Recognition of an acyl carrier protein by a nanobody

An aspartate stands on a helix of the acyl carrier protein of Mycolicibacterium rhodesiae, a negative charge set among leucine, valine and isoleucine side chains. This helix and the nearby loops form the site for the nanobody studied here. All structures and changes in binding are computed predictions, and none has been measured.

The target sequence is: MRYSTGSTPFLRPKPNNPNHTEGTTMETKALIQLDLVDWLIDRVAAYLNADPDTIETDKPFGDYGLDSVFALSLCTDLEYEFRILAEPTLAWDYPTIDDMAGHLTEDLGV

The starting nanobody is: DVQLQASGGGSVQAGGSLRLSCVASQNMPSGRAMGWYRQVPGSQRERVALIADDYTNYAGSVEGRFTISRDNAKNSIYLQMNNLKPEDSAVYYCRALRGKIYWGQGTQVTVSS

In silico complex, binder last:
């Protein structure tokens, strides 16, 4: 485990602080969107068993041949990781990593 | 495609400072994320600092000692590294995200005690 800097602030849509002293970080929306883009790159790369460096964030999922199995897995992972209840049509409605990350950032209440 | 050229590495004694530079071959709008990563042999590449627009984020191990900055007119980012420690010794890589991930060539930083 090489990344042991404690709980990193990456992907912080689920507050777990009893005192809620963590301030709202509306000015960090761009950093939250970047974390979502990186997470989505890893999910697409894992599904394709491909190097993340080959994933294009503006290429439609359909052009990779990604199908309903990917879309369902993605919805499951979004709910588990971010407590987001995504519609099954998410990957068709927002068919690139960039489109989806932008949409999900707006849904997180920023 | 974006090409990234990193420079500024070298050898310094503990407590010293270095400034890394990374120049992108194309205009990088300020909202496009850029950053610095580092890797020691036998370990995975780890994030050191990120910048997007005016927002920055740092690994906890470098916070307060390192500062990332951007000069949009020169398509460049910088990493000012102060109070360097032997554990900061690594190959440092510049990264840009613009449609895909782009990496610069590494630049070696060696901090001797």
């Amino acid at each position: 485990m090489r990344y042991s800097t404690g709980s990193t602030p990456f992907l912080r849509p689920k507050p777990n602080n009893p005192n809620h002293t963590e301030g709202t970080t509306m000015e960090t929306k761009a950093l939250i969107q970047l974390d979502l883009v990186d997470w989505l790159i890893d999910r697409v790369a894992a599904y394709l068993n491909a190097d993340p460096d080959t994933i294009e964030t503006d290429k439609p999922f359909g052009d990779y041949g990604l199908d309903s199995v990917f879309a369902l897995s993605l919805c499951t992972d979004l709910e588990y990781e971010f407590r987001i209840l995504a519609e099954p049509t998410l990957a068709w409605d927002y068919p690139t990593i960039d489109d989806m990350a932008g949409h999900l950032t707006e849904d997180l209440g920023v | 495609d974006v090409q990234l050229q990193a420079s500024g590495g070298g050898s310094v004694q503990a407590g010293g400072s270095l400034r890394l530079s990374c120049v992108a071959s194309q205009n990088m709008p300020s909202g496009r994320a850029m950053g610095w990563y580092r890797q020691v042999p036998g370990s995975q590449r780890e994030r050191v600092a990120l910048i997007a627009d005016d927002y920055t984020n740092y690994a906890g191990s470098v916070e307060g000692r390192f500062t990332i900055s951007r000069d949009n007119a020169k398509n460049s980012i910088y990493l000012q590294m102060n109070n360097l420690k032997p554990e900061d010794s690594a190959v440092y890589y510049c990264r840009a995200l613009r449609g895909k991930i782009y990496w610069g060539q590494g630049t070696q930083v060696t901090v001797s005690s």

Numbering runs sequentially along each chain and follows no antibody scheme. At the start, the binder's Arg95, in CDR3, forms a salt bridge with that aspartate, Asp38. Along the same helix, binder Ala33 rests on target Leu34, Leu97 on Val37, Ile101 on Ile41, and Tyr55 on Glu27 and Leu31. Binder Gly99 and Trp103 hydrogen-bond to target Thr57 and Asp53, respectively. Every mutation is in the binder, and each design is made from and compared with the template, the best design so far.

The first design combines Asn57 to Met in CDR2 with Arg95 to Asn, and ranks far worse. Asn57 only grazes target Leu31 in the template, whereas Arg95 pairs with Asp38, which a short, neutral asparagine cannot do in the same way. That loss is a plausible cause, but the mutant has no reliable model and the two mutations are not separated.

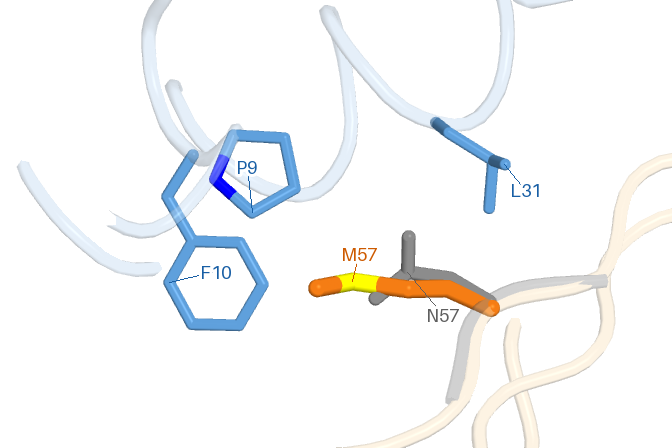
Asn57 to Met is overlaid on the template's pose, with the old side chain gray, the new one orange, and target Pro9, Phe10 and Leu31 blue. In every panel, a dashed line is a polar contact in that particular model; only those that persist from model to model count as bonds in the text.

Ala52 to Glu in CDR2, with Leu97 to Gly in CDR3, is predicted to destabilize the complex greatly. Ala52 has no lasting contact, while Leu97 lies against target Val37. Glycine removes that nonpolar side chain, and glutamate adds negative charge near an acidic target. Either could matter, and the mutant's placement is uncertain.

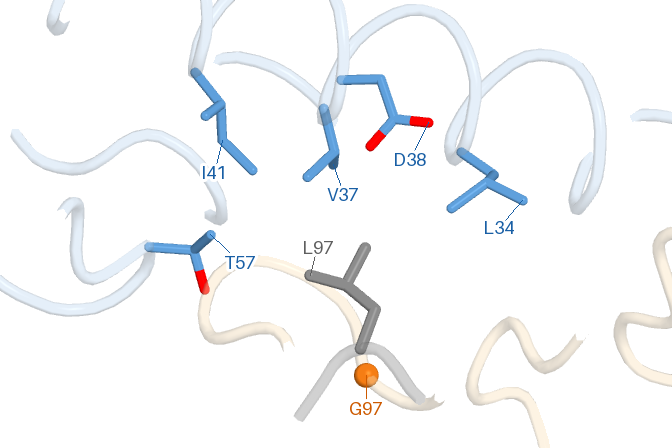
Leu97 to Gly is overlaid on the template's pose beside target Leu34, Val37, Asp38 and Ile41.

Leu97 to Phe, made alone, ranks far worse. No dependable binding mode emerges. Since phenylalanine is also hydrophobic, the difficulty is probably shape: a rigid ring may sit poorly where the branched leucine meets target Val37.

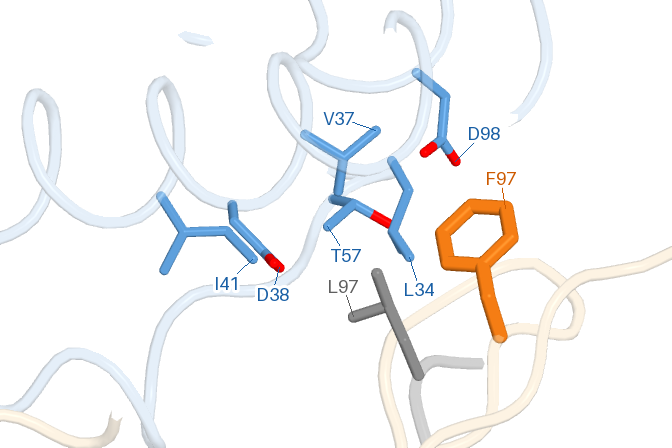
Leu97 to Phe is shown with target Leu34, Val37, Ile41 and Thr57.

With Arg95 to Met and Ile101 to Gln, both in CDR3, the design ranks far worse. Methionine has no charge to offer target Asp38, and glutamine puts a polar amide where isoleucine lay against target Ile41. The nanobody cannot be placed reliably, and the share of each mutation is unknown.

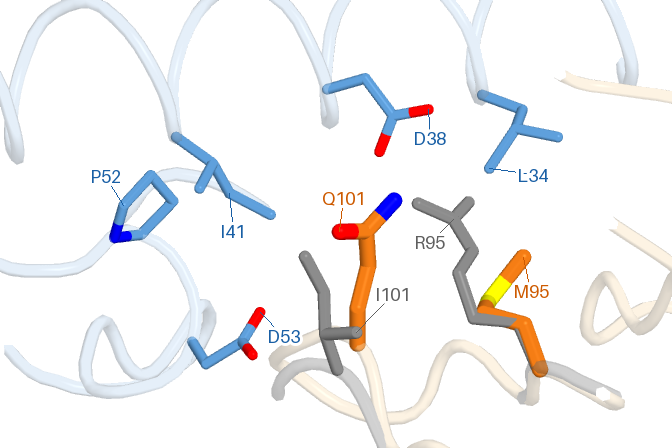
Arg95 to Met and Ile101 to Gln are overlaid on the template's pose near target Asp38, Ile41 and Asp53.

Pairing Ala33 to Tyr in CDR1 with Leu97 to Phe is predicted to destabilize the complex severely. The methyl group that rests on target Leu34 becomes a bulky ring, and the complex cannot be modelled with confidence. Phe97 is already damaging alone, so this shows only that Tyr33 does not rescue it.

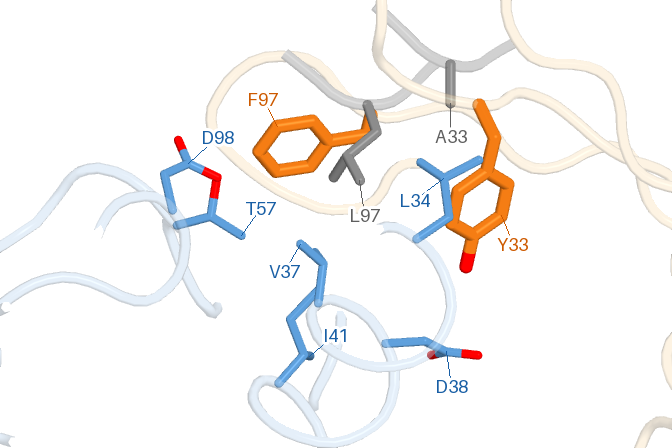
Ala33 to Tyr and Leu97 to Phe are shown with target Leu34, Val37, Asp38 and Ile41.

Arg32 to Lys, in CDR1, ranks better and becomes the template. Neither side chain holds a steady contact with the target here. Elsewhere, binder Asn57 settles onto target Leu31, while Tyr55 loses its packing on Leu31 and Leu97 its packing on Val37. These small rearrangements do not clearly explain the gain.

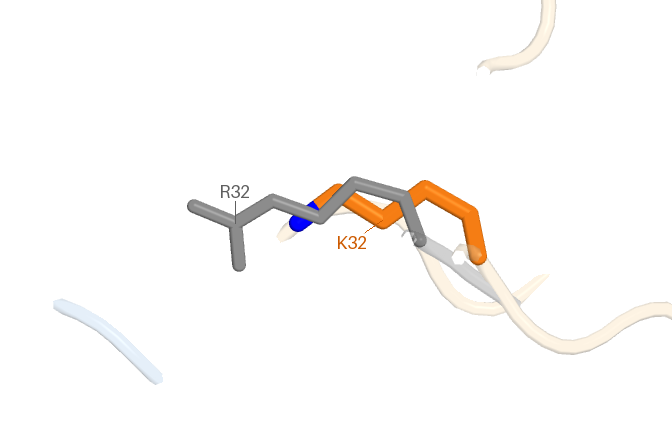
Arg32 to Lys is shown with no target residue close enough to draw.

Lys100 to Asn, in CDR3, ranks far worse. The template's lysine hydrogen-bonds to the backbone of target Asp53. Asparagine may be too short to keep that bond, and it gives up a positive charge near an acidic patch, although no trustworthy model of the mutant confirms either idea.

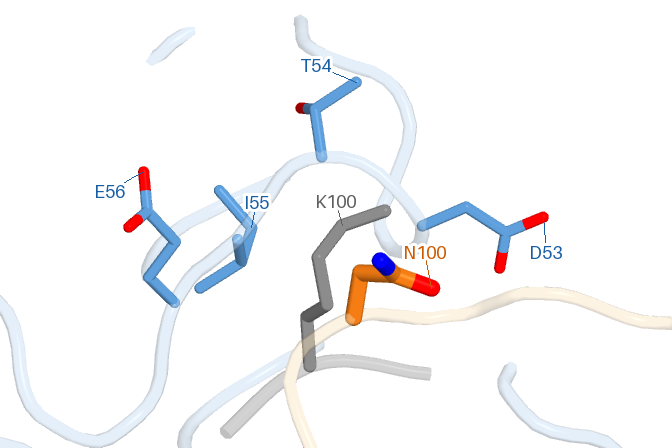
Lys100 to Asn is overlaid on the template's pose beside target Asp53, Thr54, Ile55 and Glu56.

Tyr55 to Ile, in CDR2, is predicted to stabilize the complex and joins Lys32 in the template. The tyrosine lies across target Met26, Glu27 and Ala30, whereas isoleucine rests on Glu27 and Leu31. A compact aliphatic side chain probably matches the leucine on this part of the helix better than the large phenol does.

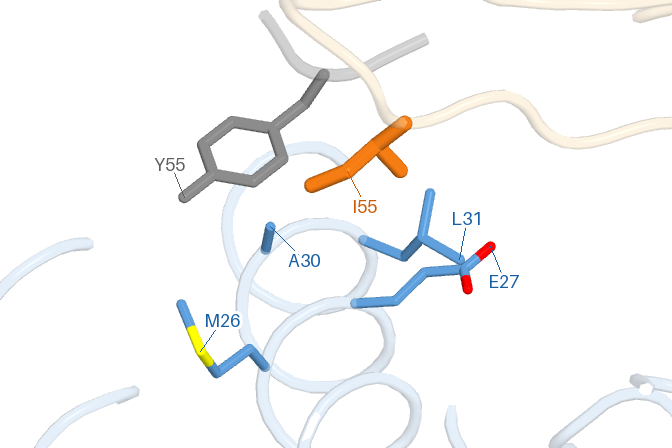
Tyr55 to Ile is shown with target Met26, Glu27, Ala30 and Leu31.

The design carrying Leu50 to Tyr, in CDR2, ranks far worse. Leucine only brushes target Leu31 and Leu34, and tyrosine presses on both. The nanobody shifts, however, and although its Leu97 regains target Val37, its Ala33 loses Leu34. The ring seems to win its contacts by displacing the rest of the interface.

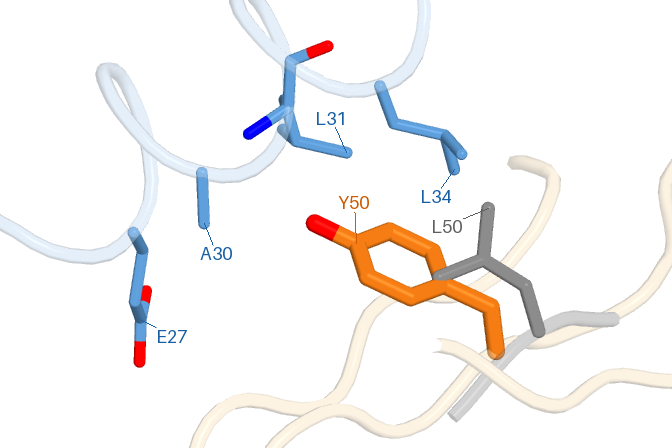
Leu50 to Tyr is shown with target Glu27, Ala30, Leu31 and Leu34.

Thr56 to Ile, also in CDR2, leaves the ranking about the same and is not kept. Neither residue engages the target, so the added hydrophobic surface has no evident partner. The neighbouring binder Ile55 picks up target Ala30, without apparent benefit.

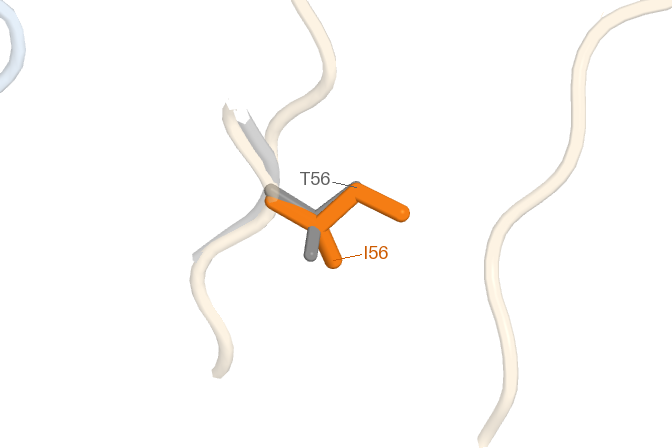
Thr56 to Ile appears with no target residue within drawing distance.

Asn57 to Trp ranks worse. Asparagine rests on target Leu31 in the current template, and tryptophan keeps that contact while reaching target Lys14. The binder moves as it does so, which suggests that making room for the indole costs more than the added contact returns.

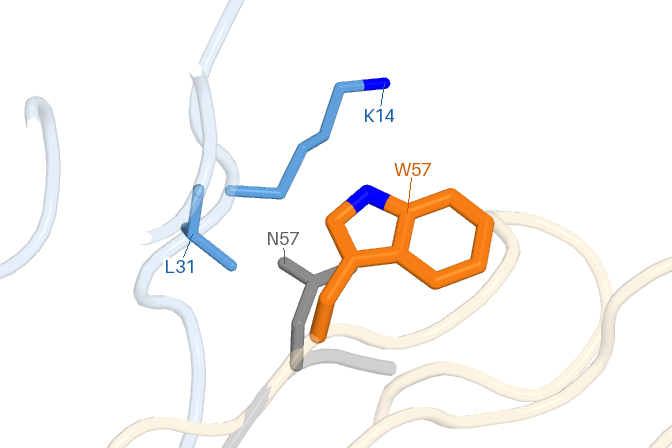
Asn57 to Trp is shown with target Lys14 and Leu31.

Together, Gly31 to Ala in CDR1 and Gly99 to Lys in CDR3 are predicted to stabilize the complex, and both enter the template. Lys99 preserves the glycine's backbone hydrogen bonds with target Thr57, and its side chain lies along target Asp58 and forms a salt bridge with it. Position 31 has no lasting contact before or after, but the adjacent binder Lys32 now hydrogen-bonds to Thr57 and pairs with target Asp98. The new charge pairs may account for the gain, as may stiffer loops after the loss of two glycines. Neither mutation can be credited alone.

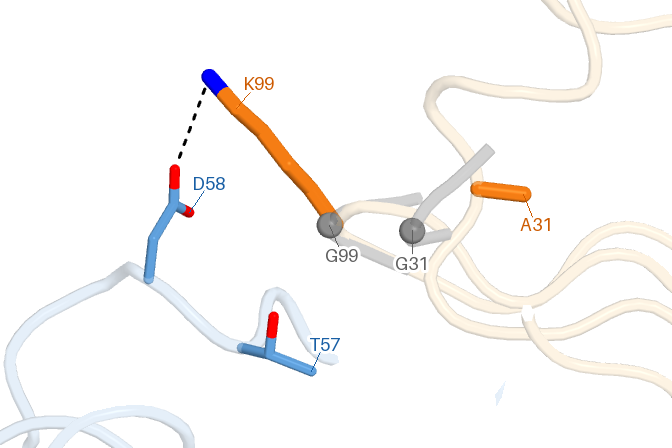
Gly31 to Ala and Gly99 to Lys are shown with target Thr57 and Asp58.

Arg95 to Glu ranks far worse. In this template the arginine hydrogen-bonds to target Tyr3 as well as pairing with Asp38. Glutamate makes neither interaction and brings its own negative charge close to the aspartate, presumably turning attraction into repulsion. Binder Trp103 also loses its packing on Tyr3.

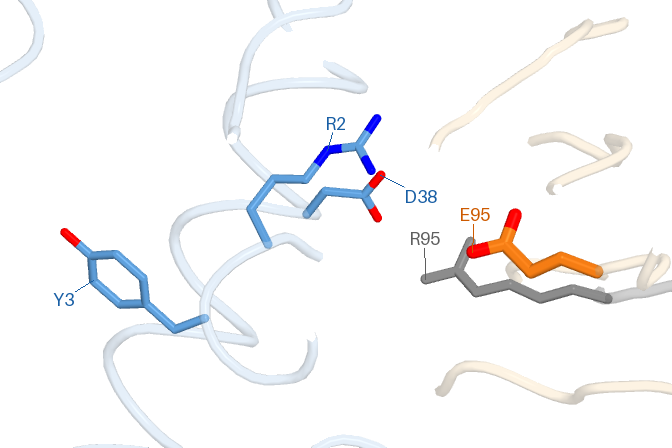
Arg95 to Glu is shown with target Arg2, Tyr3 and Asp38.

Arg95 to Met, now on its own, is predicted to destabilize the complex greatly. Methionine is long and flexible but cannot replace the guanidinium's bonds to target Asp38 and Tyr3, and no convincing arrangement of the two proteins is found. Avoiding repulsion is apparently not enough, and the site seems to need the positive, hydrogen-bonding group itself.

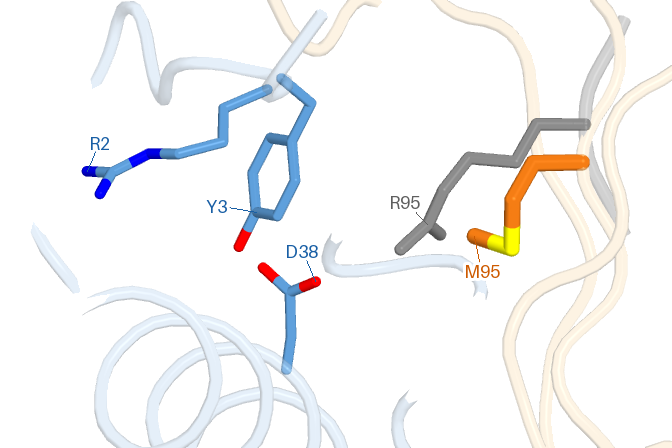
Arg95 to Met is shown with target Arg2, Tyr3 and Asp38.

A design with Ile55 to Val and Thr56 to Leu ranks about level with the template, which stays as it is. Valine touches target Glu27 and Leu31 just as isoleucine does, so the extra carbon appears dispensable. Position 56 again has no steady partner.

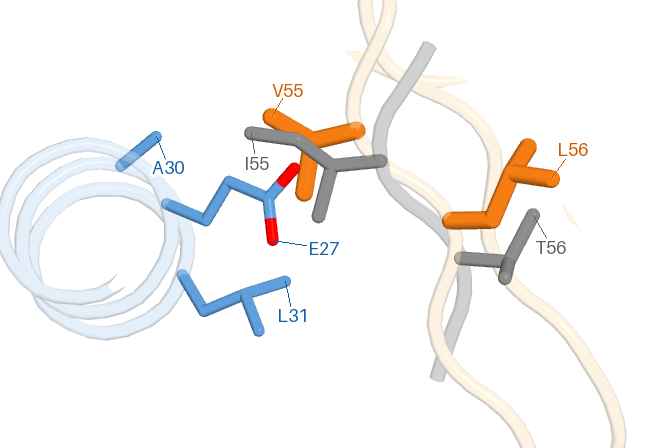
Ile55 to Val and Thr56 to Leu are shown with target Glu27, Ala30 and Leu31.

Combining Ile55 to Val with Lys99 to Arg leaves predicted stability essentially unchanged, and neither is carried forward. Valine retains target Glu27 and Leu31, and arginine reproduces the lysine's backbone bonds to target Thr57 and its packing and salt bridge with Asp58. Both exchanges conserve the chemistry of the contact.

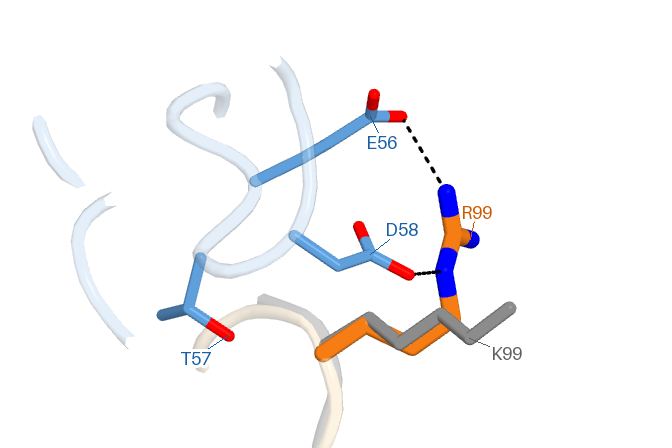
Lys99 to Arg is shown with target Glu56, Thr57 and Asp58.

Asn57 to Gly with Leu97 to Tyr ranks far worse. Leu97 by now only skims target Leu34, Val37, Asp38 and Ile41, whereas tyrosine packs against Leu34, Val37 and Thr57 and hydrogen-bonds to Thr57 and Asp98. Binder Leu50 also closes on Leu34. Against this, glycine keeps only a faint touch on target Leu31 and Arg12, binder Lys32 loses its bond to Thr57, and Trp103 comes off Tyr3. Tyrosine may compete with Lys32 for the same partners, or glycine may loosen CDR2, and the two effects cannot be told apart.

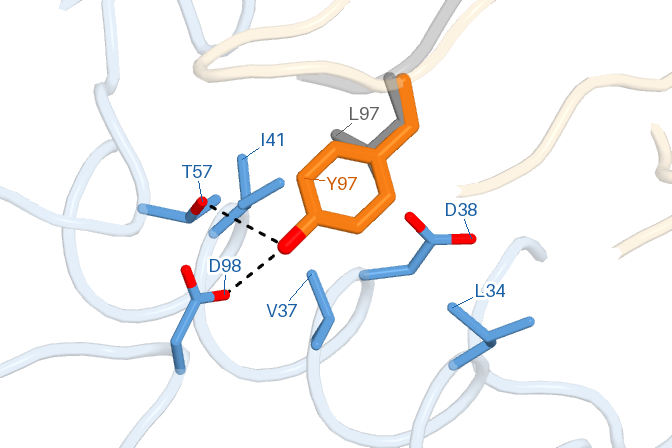
Leu97 to Tyr is shown with target Leu34, Val37, Thr57 and Asp98.

Lys99 to Val makes little difference to the ranking, and the template keeps its lysine. Valine retains the backbone-to-backbone hydrogen bond with target Thr57 and the packing on Asp58, but gives up the second bond to Thr57 and the salt bridge. That bridge therefore seems to contribute little, in contrast to the one at target Asp38.

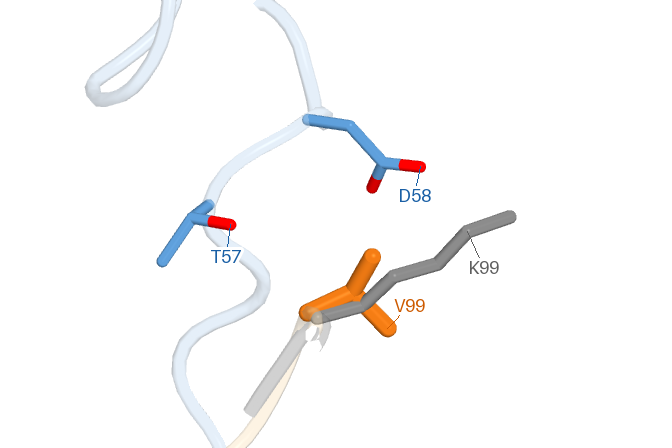
Lys99 to Val is shown with target Thr57 and Asp58.

Leu50 to Phe is predicted to destabilize the complex. The ring packs against target Phe10, Leu31 and Leu34, where leucine only lightly meets the last two. The contacts alone do not explain the loss, but together with the tyrosine result it suggests that an aromatic ring is too bulky here.

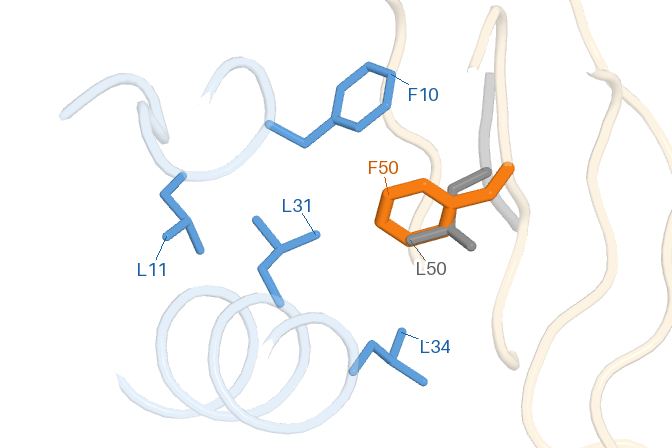
Leu50 to Phe is shown with target Phe10, Leu11, Leu31 and Leu34.

The best design overall carries Gly31 to Ala, Arg32 to Lys, Tyr55 to Ile and Gly99 to Lys. It ranks far better than the starting nanobody, and its interface is predicted with confidence.

Its sequence is: DVQLQASGGGSVQAGGSLRLSCVASQNMPSAKAMGWYRQVPGSQRERVALIADDITNYAGSVEGRFTISRDNAKNSIYLQMNNLKPEDSAVYYCRALRKKIYWGQGTQVTVSS

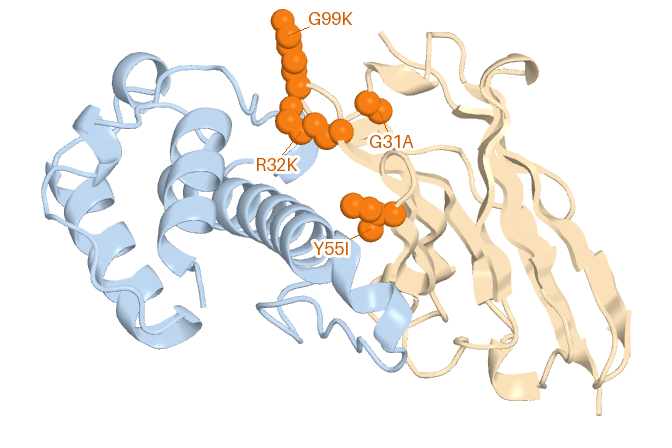
The final complex is shown with the target pale blue, the binder pale orange, and the side chains that differ from the start as orange spheres.

The predictions favor a binder that meets target Asp38 and Tyr3 with arginine at position 95, since every design that replaces it ranks far worse. Along the helix they favor side chains of modest size: alanine at 33 against target Leu34, isoleucine or valine at 55 and asparagine at 57 against Leu31, and leucine at 50 and 97. Isoleucine at 101 covers target Ile41, although neither it nor Ala33 is changed in isolation. The framework adds contacts that no mutation tests, with binder Tyr37 and Trp103 on target Tyr3, Trp103 bonded to Asp53, and Arg47 paired with Asp35.

Toward the target's other acidic residues, the models favor lysine at binder position 100, by the backbone of Asp53, and at 32, within reach of Thr57 and Asp98. Position 99 keeps a backbone bond to target Thr57 and does about equally well with lysine, arginine or valine, and position 56 tolerates the aliphatic replacements tried. The changes to avoid are a neutral or acidic residue at 95, asparagine at 100, and aromatic rings at 50, 57 or 97, where designs rank worse even when the ring adds contacts.